Biochemist: The target is a phage ABA sandwich domain-containing protein from Pseudomonadota: MDDRELLELAAKAAGIVVQWKEDGRSFQVVRGLPFTWNPLTDDGDALRLAAGLCLNVLSSEACVVVEDEKGVECIEYFYGPEDYTSGWRRAIVRAAAAIGRAM

The starting binder is an antibody Fv: VH: QVQLQQSGPRLVRPSQTLSLTCAISGDSSRVGINVWSWIRQSPSRGLEWLGRTFSDSSIPNKYAVSVESRITVNPDTSRNQFTLQLNSVTPEDTALYYCARRNAEYSYGNVLAYWGQGTLVTVSS VL: QSALTQPASVSGSPGQSITISCTGTSSDVGAYDYVHWYQQHPDKAPKVLLYEVDKRPSGVSSRFSGSKSGNTASLTISGLQAEDQADYHCQSGGRGARSVFGGGTKLTVL

The predicted pose of the binder on its target:
């Protein structure tokens, strides 16, 4: 599943209507104003996504596991400390996308 | 190629502890983390998922509600194996026990791609 | 967490198509696309046949297909062959990231 599909499904889970610029940037419109929205690249968007869906994030030096109460369980492996935050964001988005896919 | 080899006793007395071991070979060290599952099979209940554990002890284990008060999984990463312990067994625990491993390439859910050979355990006087 | 409901047995003749159902609840089969199917021949461990409803691992024939609607997933085997005679098990994710299996279906090829 490519990143655009992941973001659309994650947005669906969060109740967000994601829109796209020609250059590939993703955003949402809130009360008529556009805000960039990309939890794959933005730490704040990822944290708000996880909190809004009540996802559990369990992390170690080797991997992160993101799960919900209904059976979603996504794992991202780390190959060094440089992968930690991007791995967290990706696991969160993948878990949210799994929820959105089932809706 | 990944292989899972099971060992343990085939006969256990009621009220005792059933203990089984699952060892993995042929695994790539590049993954670093194994996710083990335990399943049993009986004619009356079919396949029954018992739990899953990570080789990384920082990640909590999960067990089926039906056995969670009696089950313990002990990882032994130095020997690349896991031990299942089921306490206070009764004849209803008689089953063919499997260990299995999640396939990391199937990124959602608990797909059991690699299975041990199975160990038939009889609980009887 | 109750076992998923499968028919106890199904039969068909060579060349026919058959369907095996797997019914759960909105908390498992109906919640997500985490329904998997396993084929088990006598005296062997189960083997992954389909995963995530309709995806085939490498080496699994296109005669095996899957679908899901509401709380029911289905395995369809087209062009039945003698070697398809086996037990078939469905598995779903469940509450608290726990897993649940169906009761199993014995397929007889007549």
């Amino acid at each position: 599943m490519d990143d655009r599909e992941l973001l659309e499904l994650a947005a669906k889970a969060a109740g967000i209507v994601v829109q796209w610029k020609e250059d590939g940037r993703s955003f949402q419109v809130v009360r008529g104003l556009p805000f960039t929205w990309n939890p794959l690249t933005d730490d704040g968007d990822a944290l708000r996504l996880a909190a809004g869906l009540c996802l559990n994030v369990l992390s170690s030096e080797a991997c992160v596991v993101v799960e919900d109460e209904k059976g979603v369980e996504c794992i991202e492996y780390f190959y060094g400390p440089e992968d930690y935050t991007s791995g967290w964001r990706r696991a969160i988005v993948r878990a949210a996308a799994a929820i959105g896919r089932a809706m | 190629q990944v292989q899972l080899q099971q060992s343990g006793p085939r006969l256990v007395r009621p009220s005792q502890t059933l203990s089984l071991t699952c060892a993995i070979s042929g695994d790539s060290s590049r993954v670093g983390i194994n996710v083990w599952s335990w399943i049993r099979q009986s004619p009356s209940r079919g396949l029954e998922w018992l739990g899953r554990t990570f080789s990384d002890s920082s990640i909590p284990n999960k067990y089926a509600v039906s056995v969670e008060s009696r089950i313990t999984v002990n990882p032994d990463t130095s020997r690349n194996q896991f031990t299942l312990q089921l306490n206070s067994v009764t004849p209803e625990d008689t089953a063919l026990y499997y260990c299995a491993r999640r396939n990391a390439e199937y990124s959602y859910g608990n797909v059991l791609a690699y299975w041990g050979q199975g160990t038939l355990v009889t609980v009887s006087s | 967490q109750s076992a998923l409901t499968q028919p106890a047995s199904v039969s068909g003749s060579p060349g026919q198509s058959i369907t095996i159902s797997c019914t759960g609840t909105s908390s498992d089969v109906g919640a997500y696309d985490y329904v998997h199917w396993y084929q088990q021949h006598p005296d062997k461990a189960p083997k992954v046949l389909l995963y995530e409803v309709d995806k085939r691992p490498s080496g699994v024939s296109s005669r095996f297909s899957g679908s899901k609607s509401g709380n029911t997933a289905s395995l369809t085997i087209s062009g039945l062959q003698a070697e398809d005679q086996a037990d078939y098990h469905c598995q779903s994710g469940g509450r608290g990231a726990r897993s649940v299996f169906g009761g199993g279906t014995k397929l007889t090829v007549l």

Where do they meet?

Structural biologist: Along target strands and loops from Leu58 to Gly80, and a helical stretch from Arg94 to Ala102. All structures and binding outcomes here are computational predictions, not measurements. Binder residues carry H: or L: for heavy or light chain, numbered sequentially along each; target residues have no prefix. Each step is compared with the baseline, the best design so far.

Biochemist: What does L:p.Gly96Asp do in CDR-L3?

Structural biologist: It ranks worse, so glycine stays. L:Gly96 forms a backbone hydrogen bond with Glu69, whereas the variant cannot be placed reliably. Charge repulsion or lost backbone freedom could be responsible.

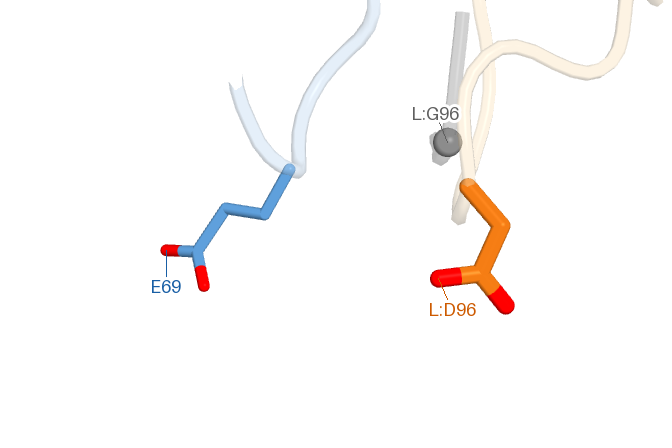
L:p.Gly96Asp beside Glu69, with the old side chain gray, the new one orange and target residues blue. Dashes in these pictures mark polar contacts in a single prediction; the description keeps to bonds found in a majority of the models.

Biochemist: And nearby L:p.Gly94Tyr?

Structural biologist: It is predicted to be deleterious and is dropped. The glycine grazes Glu69, Lys70 and Gly71. Tyrosine may be too bulky there, though its pose is too uncertain to tell.

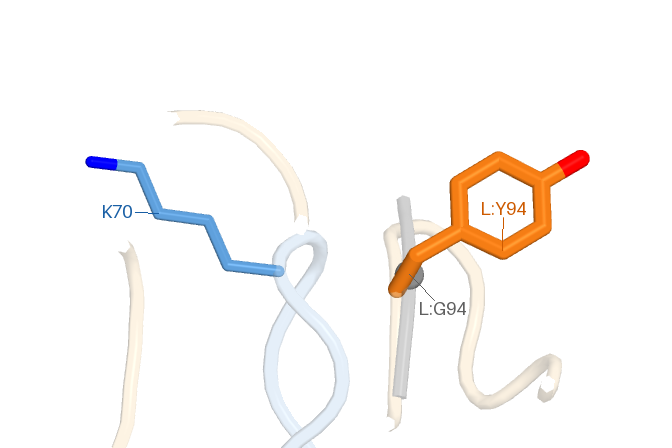
L:p.Gly94Tyr beside Lys70.

Biochemist: What about H:p.Gly32Lys in CDR-H1?

Structural biologist: It ranks far better and becomes the baseline. Glycine has no lasting contact, and lysine only brushes Ala62. Elsewhere, H:Val31 gains packing against Tyr79 and H:Phe54 against Cys63, although hydrogen bonds to Ser60 and Asp68 disappear. The benefit may be indirect, through the loop's shape.

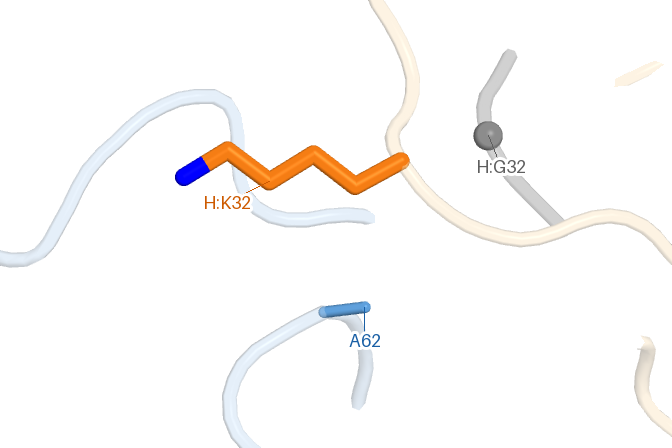
H:p.Gly32Lys beside Ala62.

Biochemist: How does H:p.Phe54Tyr fare in CDR-H2?

Structural biologist: It is predicted to destabilize the complex, so phenylalanine remains. Both rings rest on Cys63, Val65 and Ile75. That nonpolar patch may offer little compensation for burying a hydroxyl.

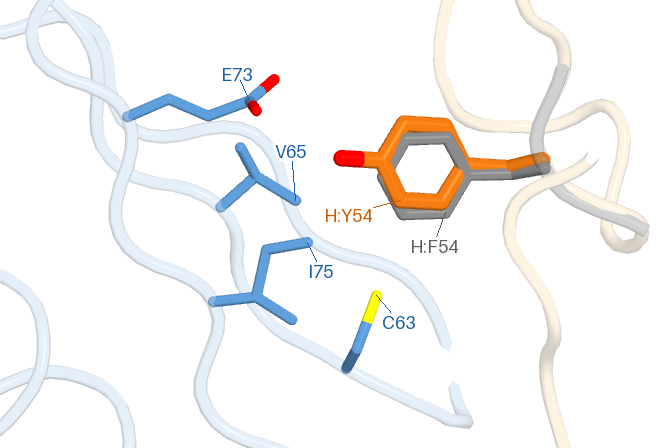
H:p.Phe54Tyr with Cys63, Val65, Glu73 and Ile75.

Biochemist: And H:p.Arg30Leu in CDR-H1?

Structural biologist: That ranks far worse and is discarded. Arginine lies against Tyr79, while leucine finds no steady partner, and neighboring H:Val31 loses Tyr77 and Tyr79. Arginine's long side chain may hold this loop against the aromatic rings.

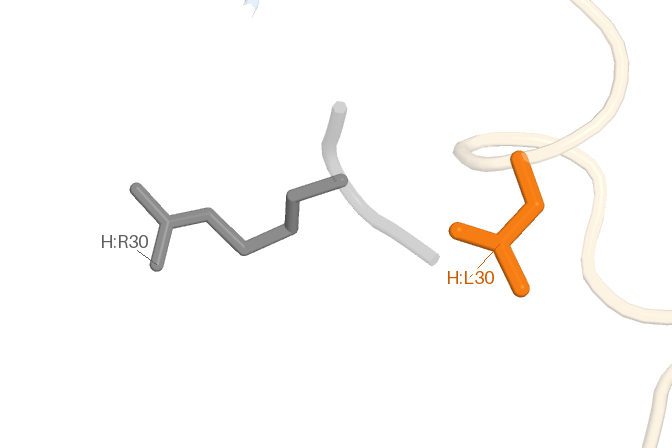
H:p.Arg30Leu, with the old binder overlaid on the new pose.

Biochemist: What of H:p.Ile33Val in the same loop?

Structural biologist: This substitution is predicted to be beneficial and joins the baseline. Valine, one carbon smaller, touches the same Ala62, Cys63 and Tyr77, so the contacts don't explain the gain.

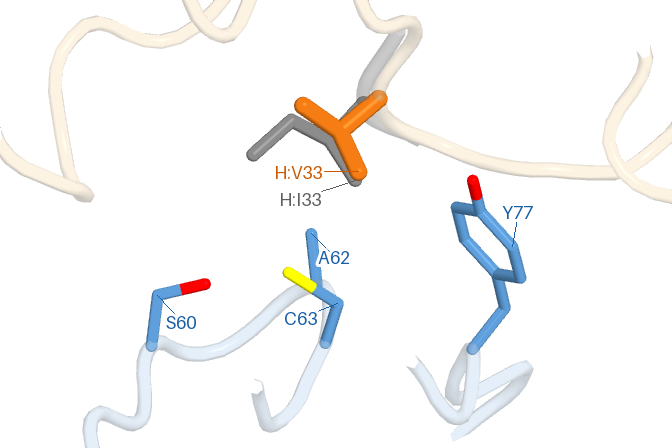
H:p.Ile33Val with Ser60, Ala62, Cys63 and Tyr77.

Biochemist: What happens with L:p.Gly93Ser in CDR-L3?

Structural biologist: It is predicted to be neutral, leaving the baseline unchanged. Glycine has no persistent contact. Serine skims Gly71, and L:Ala97 settles against it too, apparently adding little.

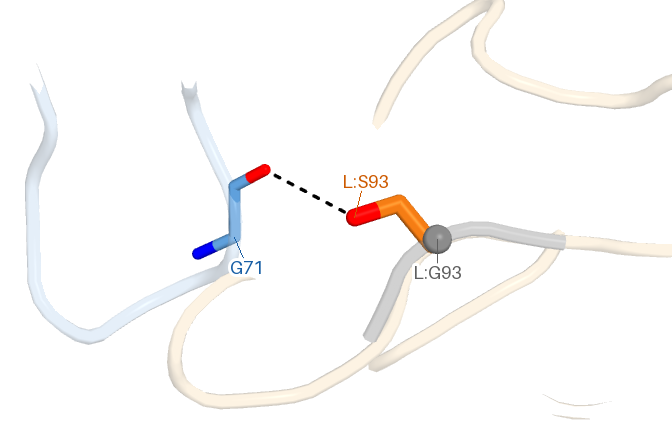
L:p.Gly93Ser beside Gly71.

Biochemist: And H:p.Tyr108Asn in CDR-H3?

Structural biologist: The ranking hardly moves, and tyrosine is kept. Its ring lies against Cys74 and Arg94, whereas asparagine makes no stable contact, suggesting that this packing is dispensable.

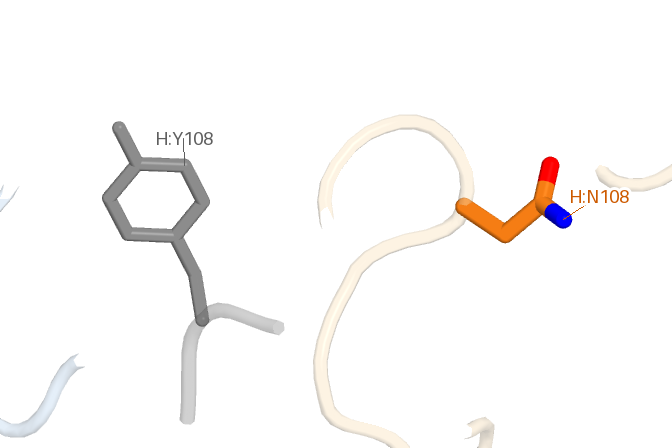
H:p.Tyr108Asn, with the old binder overlaid on the new pose.

Biochemist: How about L:p.Tyr32Phe + L:p.Gly96Thr?

Structural biologist: The pair is predicted to be strongly deleterious, and neither is retained. In CDR-L1, L:Tyr32 spans Lys70, Gly71, Val72, Ala98, Ile99 and Ala102; phenylalanine keeps only Ala98. L:Thr96 lacks the backbone bond to Glu69 and merely grazes Lys70 and Gly71. The binder shifts, and H:Arg102 loses its salt bridge to Glu73. Neither substitution can be blamed alone.

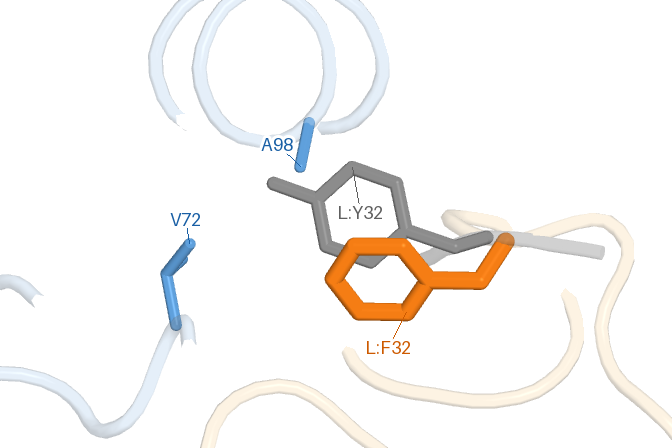
L:p.Tyr32Phe with Val72 and Ala98, the old binder overlaid on the new pose.

Biochemist: What does H:p.Ser107Tyr do in CDR-H3?

Structural biologist: It ranks about the same, so serine stays. A backbone hydrogen bond to Arg94 gives way to one with Ile75, and the ring meets Glu76 and Arg94. Other CDR-H3 residues gain contacts too, but a busier interface need not rank better.

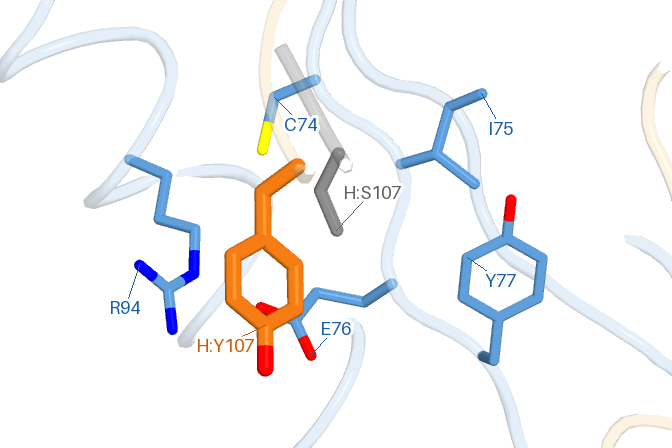
H:p.Ser107Tyr with Cys74, Ile75, Glu76, Tyr77 and Arg94.

Biochemist: And H:p.Ala104Tyr + L:p.Gly94Leu, across both CDR3 loops?

Structural biologist: Together they are predicted to destabilize the complex greatly, so the baseline stands. H:Tyr104 contacts Tyr77 as alanine does, and L:Leu94 keeps only a light touch on Gly71. Backbone bonds from H:Ser107 to Arg94 and L:Gly96 to Glu69 vanish. Added bulk may displace the loops, though the two effects cannot be separated.

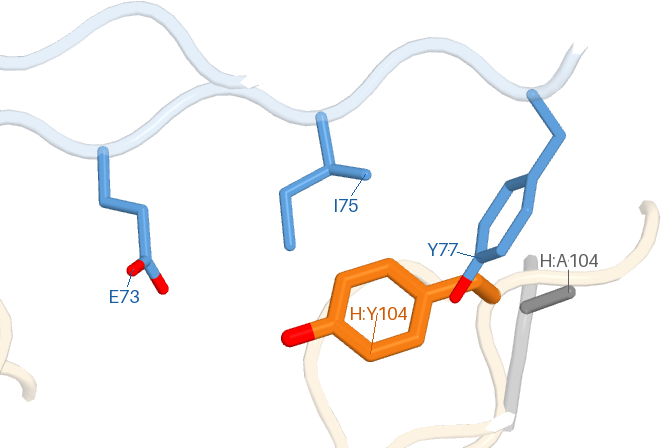
H:p.Ala104Tyr with Glu73, Ile75 and Tyr77.

Biochemist: What about H:p.Gly109Tyr in CDR-H3?

Structural biologist: It ranks worse and is set aside. Either residue only brushes Glu73, but with tyrosine, H:Ser107 loses its bond to Arg94. The loop may need glycine's small size or flexibility.

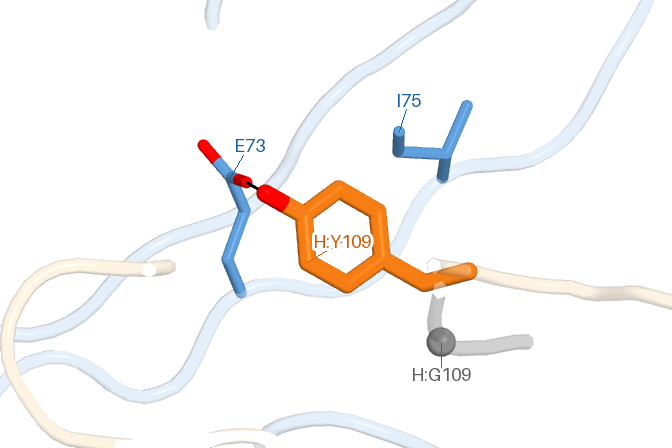
H:p.Gly109Tyr with Glu73 and Ile75, the old binder overlaid on the new pose.

Biochemist: And H:p.Arg102Tyr in that loop?

Structural biologist: This step ranks far worse, so arginine remains. Uncharged tyrosine cannot replace the salt bridge to Glu73 and scarcely reaches Tyr77. The binder moves, losing hydrogen bonds to Ser60 and Arg94 and the contact between H:Val33 and Tyr77. The charge pair probably anchors the pose.

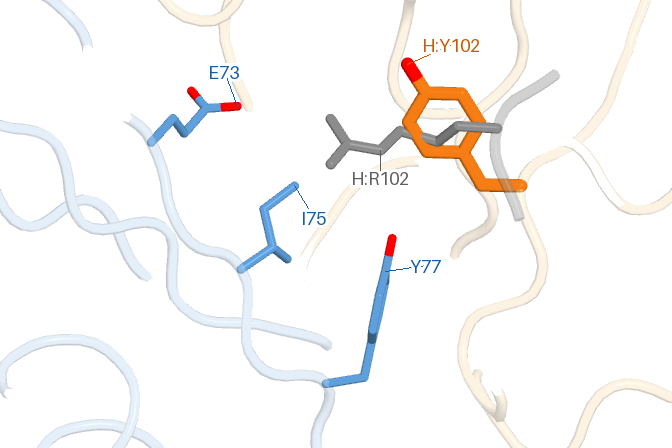
H:p.Arg102Tyr with Glu73, Ile75 and Tyr77.

Biochemist: How does L:p.Tyr34Phe + L:p.Gly93Ser fare?

Structural biologist: It is predicted to stabilize the complex, and both enter the baseline. In CDR-L1, losing the hydroxyl removes a hydrogen bond to the Glu73 backbone, but L:Phe34 extends its packing from Val72 to Gly71 and Ala98. L:Ser93 now hydrogen-bonds to the Gly71 backbone, and framework H:Lys62 gains a salt bridge to Glu73. Since serine alone is predicted to be neutral, phenylalanine seems to matter, either by itself or in partnership.

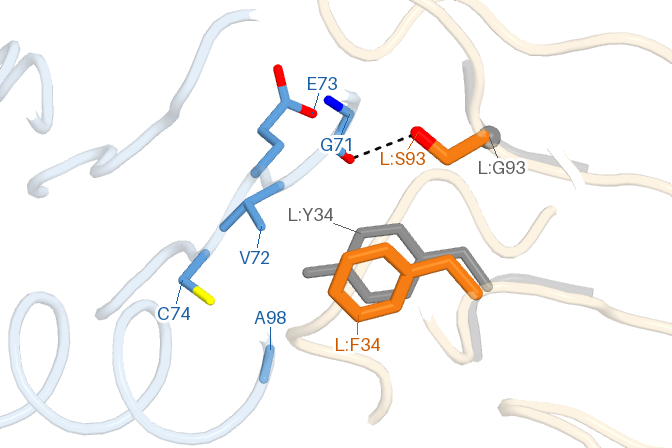
L:p.Tyr34Phe + L:p.Gly93Ser with Gly71, Val72, Glu73, Cys74 and Ala98.

Biochemist: What of H:p.Ser58Arg in CDR-H2?

Structural biologist: The prediction is neutral, and it isn't adopted. Arginine sits more fully against Ser60 than serine does, and H:Asp56 gains a hydrogen bond there. Ordering a long side chain may offset those gains.

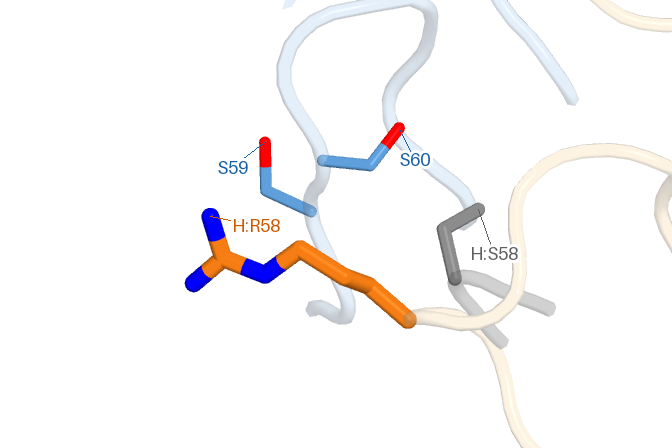
H:p.Ser58Arg with Ser59 and Ser60.

Biochemist: And L:p.Ala97Tyr in CDR-L3?

Structural biologist: It is predicted to be deleterious, so alanine stays. Alanine fits against Gly71 and Glu73, whereas tyrosine only skims these, Glu67 and Val72. H:Lys62 loses its bridge to Glu73 and L:Ser93 its bond to Gly71, suggesting crowding.

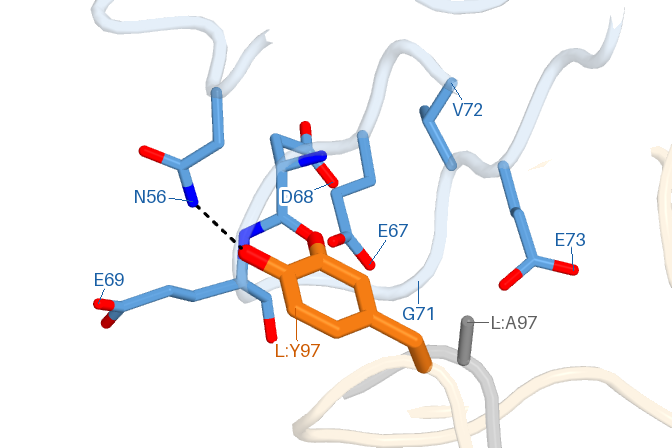
L:p.Ala97Tyr with Glu67, Gly71, Val72, Glu73 and nearby target residues.

Biochemist: Which design ranks best overall?

Structural biologist: The one carrying H:p.Gly32Lys + H:p.Ile33Val + L:p.Tyr34Phe + L:p.Gly93Ser. It ranks far better than the start, with a confidently predicted interface.

Its sequence is: VH: QVQLQQSGPRLVRPSQTLSLTCAISGDSSRVKVNVWSWIRQSPSRGLEWLGRTFSDSSIPNKYAVSVESRITVNPDTSRNQFTLQLNSVTPEDTALYYCARRNAEYSYGNVLAYWGQGTLVTVSS VL: QSALTQPASVSGSPGQSITISCTGTSSDVGAYDFVHWYQQHPDKAPKVLLYEVDKRPSGVSSRFSGSKSGNTASLTISGLQAEDQADYHCQSSGRGARSVFGGGTKLTVL

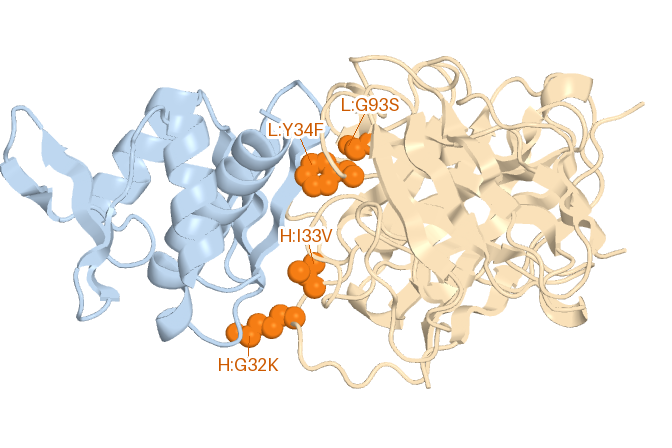
The final complex, with the target pale blue, the binder pale orange and side chains differing from the start as orange spheres.

Biochemist: What does this target want from a binder?

Structural biologist: The predictions favor positive charge facing its acidic strand: H:Arg102, H:Arg52 and H:Lys62 at Glu73, with the lysine also reaching Glu67. Alongside, they favor nonpolar packing by H:Phe54 on Cys63, Val65 and Ile75, and by compact H:Val33 on Ala62, Cys63 and Tyr77. CDR-H1 does best with long H:Arg30 against Tyr79 and H:Lys32 in place of glycine.

On the light chain, they favor aromatic L:Tyr32 and L:Phe34 spanning Val72 and the helix, with small, polar L:Ser93 bonding to Gly71. They argue against enlarging L:Gly94, L:Gly96, L:Ala97 or H:Gly109, adding a hydroxyl to H:Phe54, or giving up the H:Arg102 salt bridge. Larger replacements for H:Ser58 and H:Ser107 add contacts without a predicted benefit.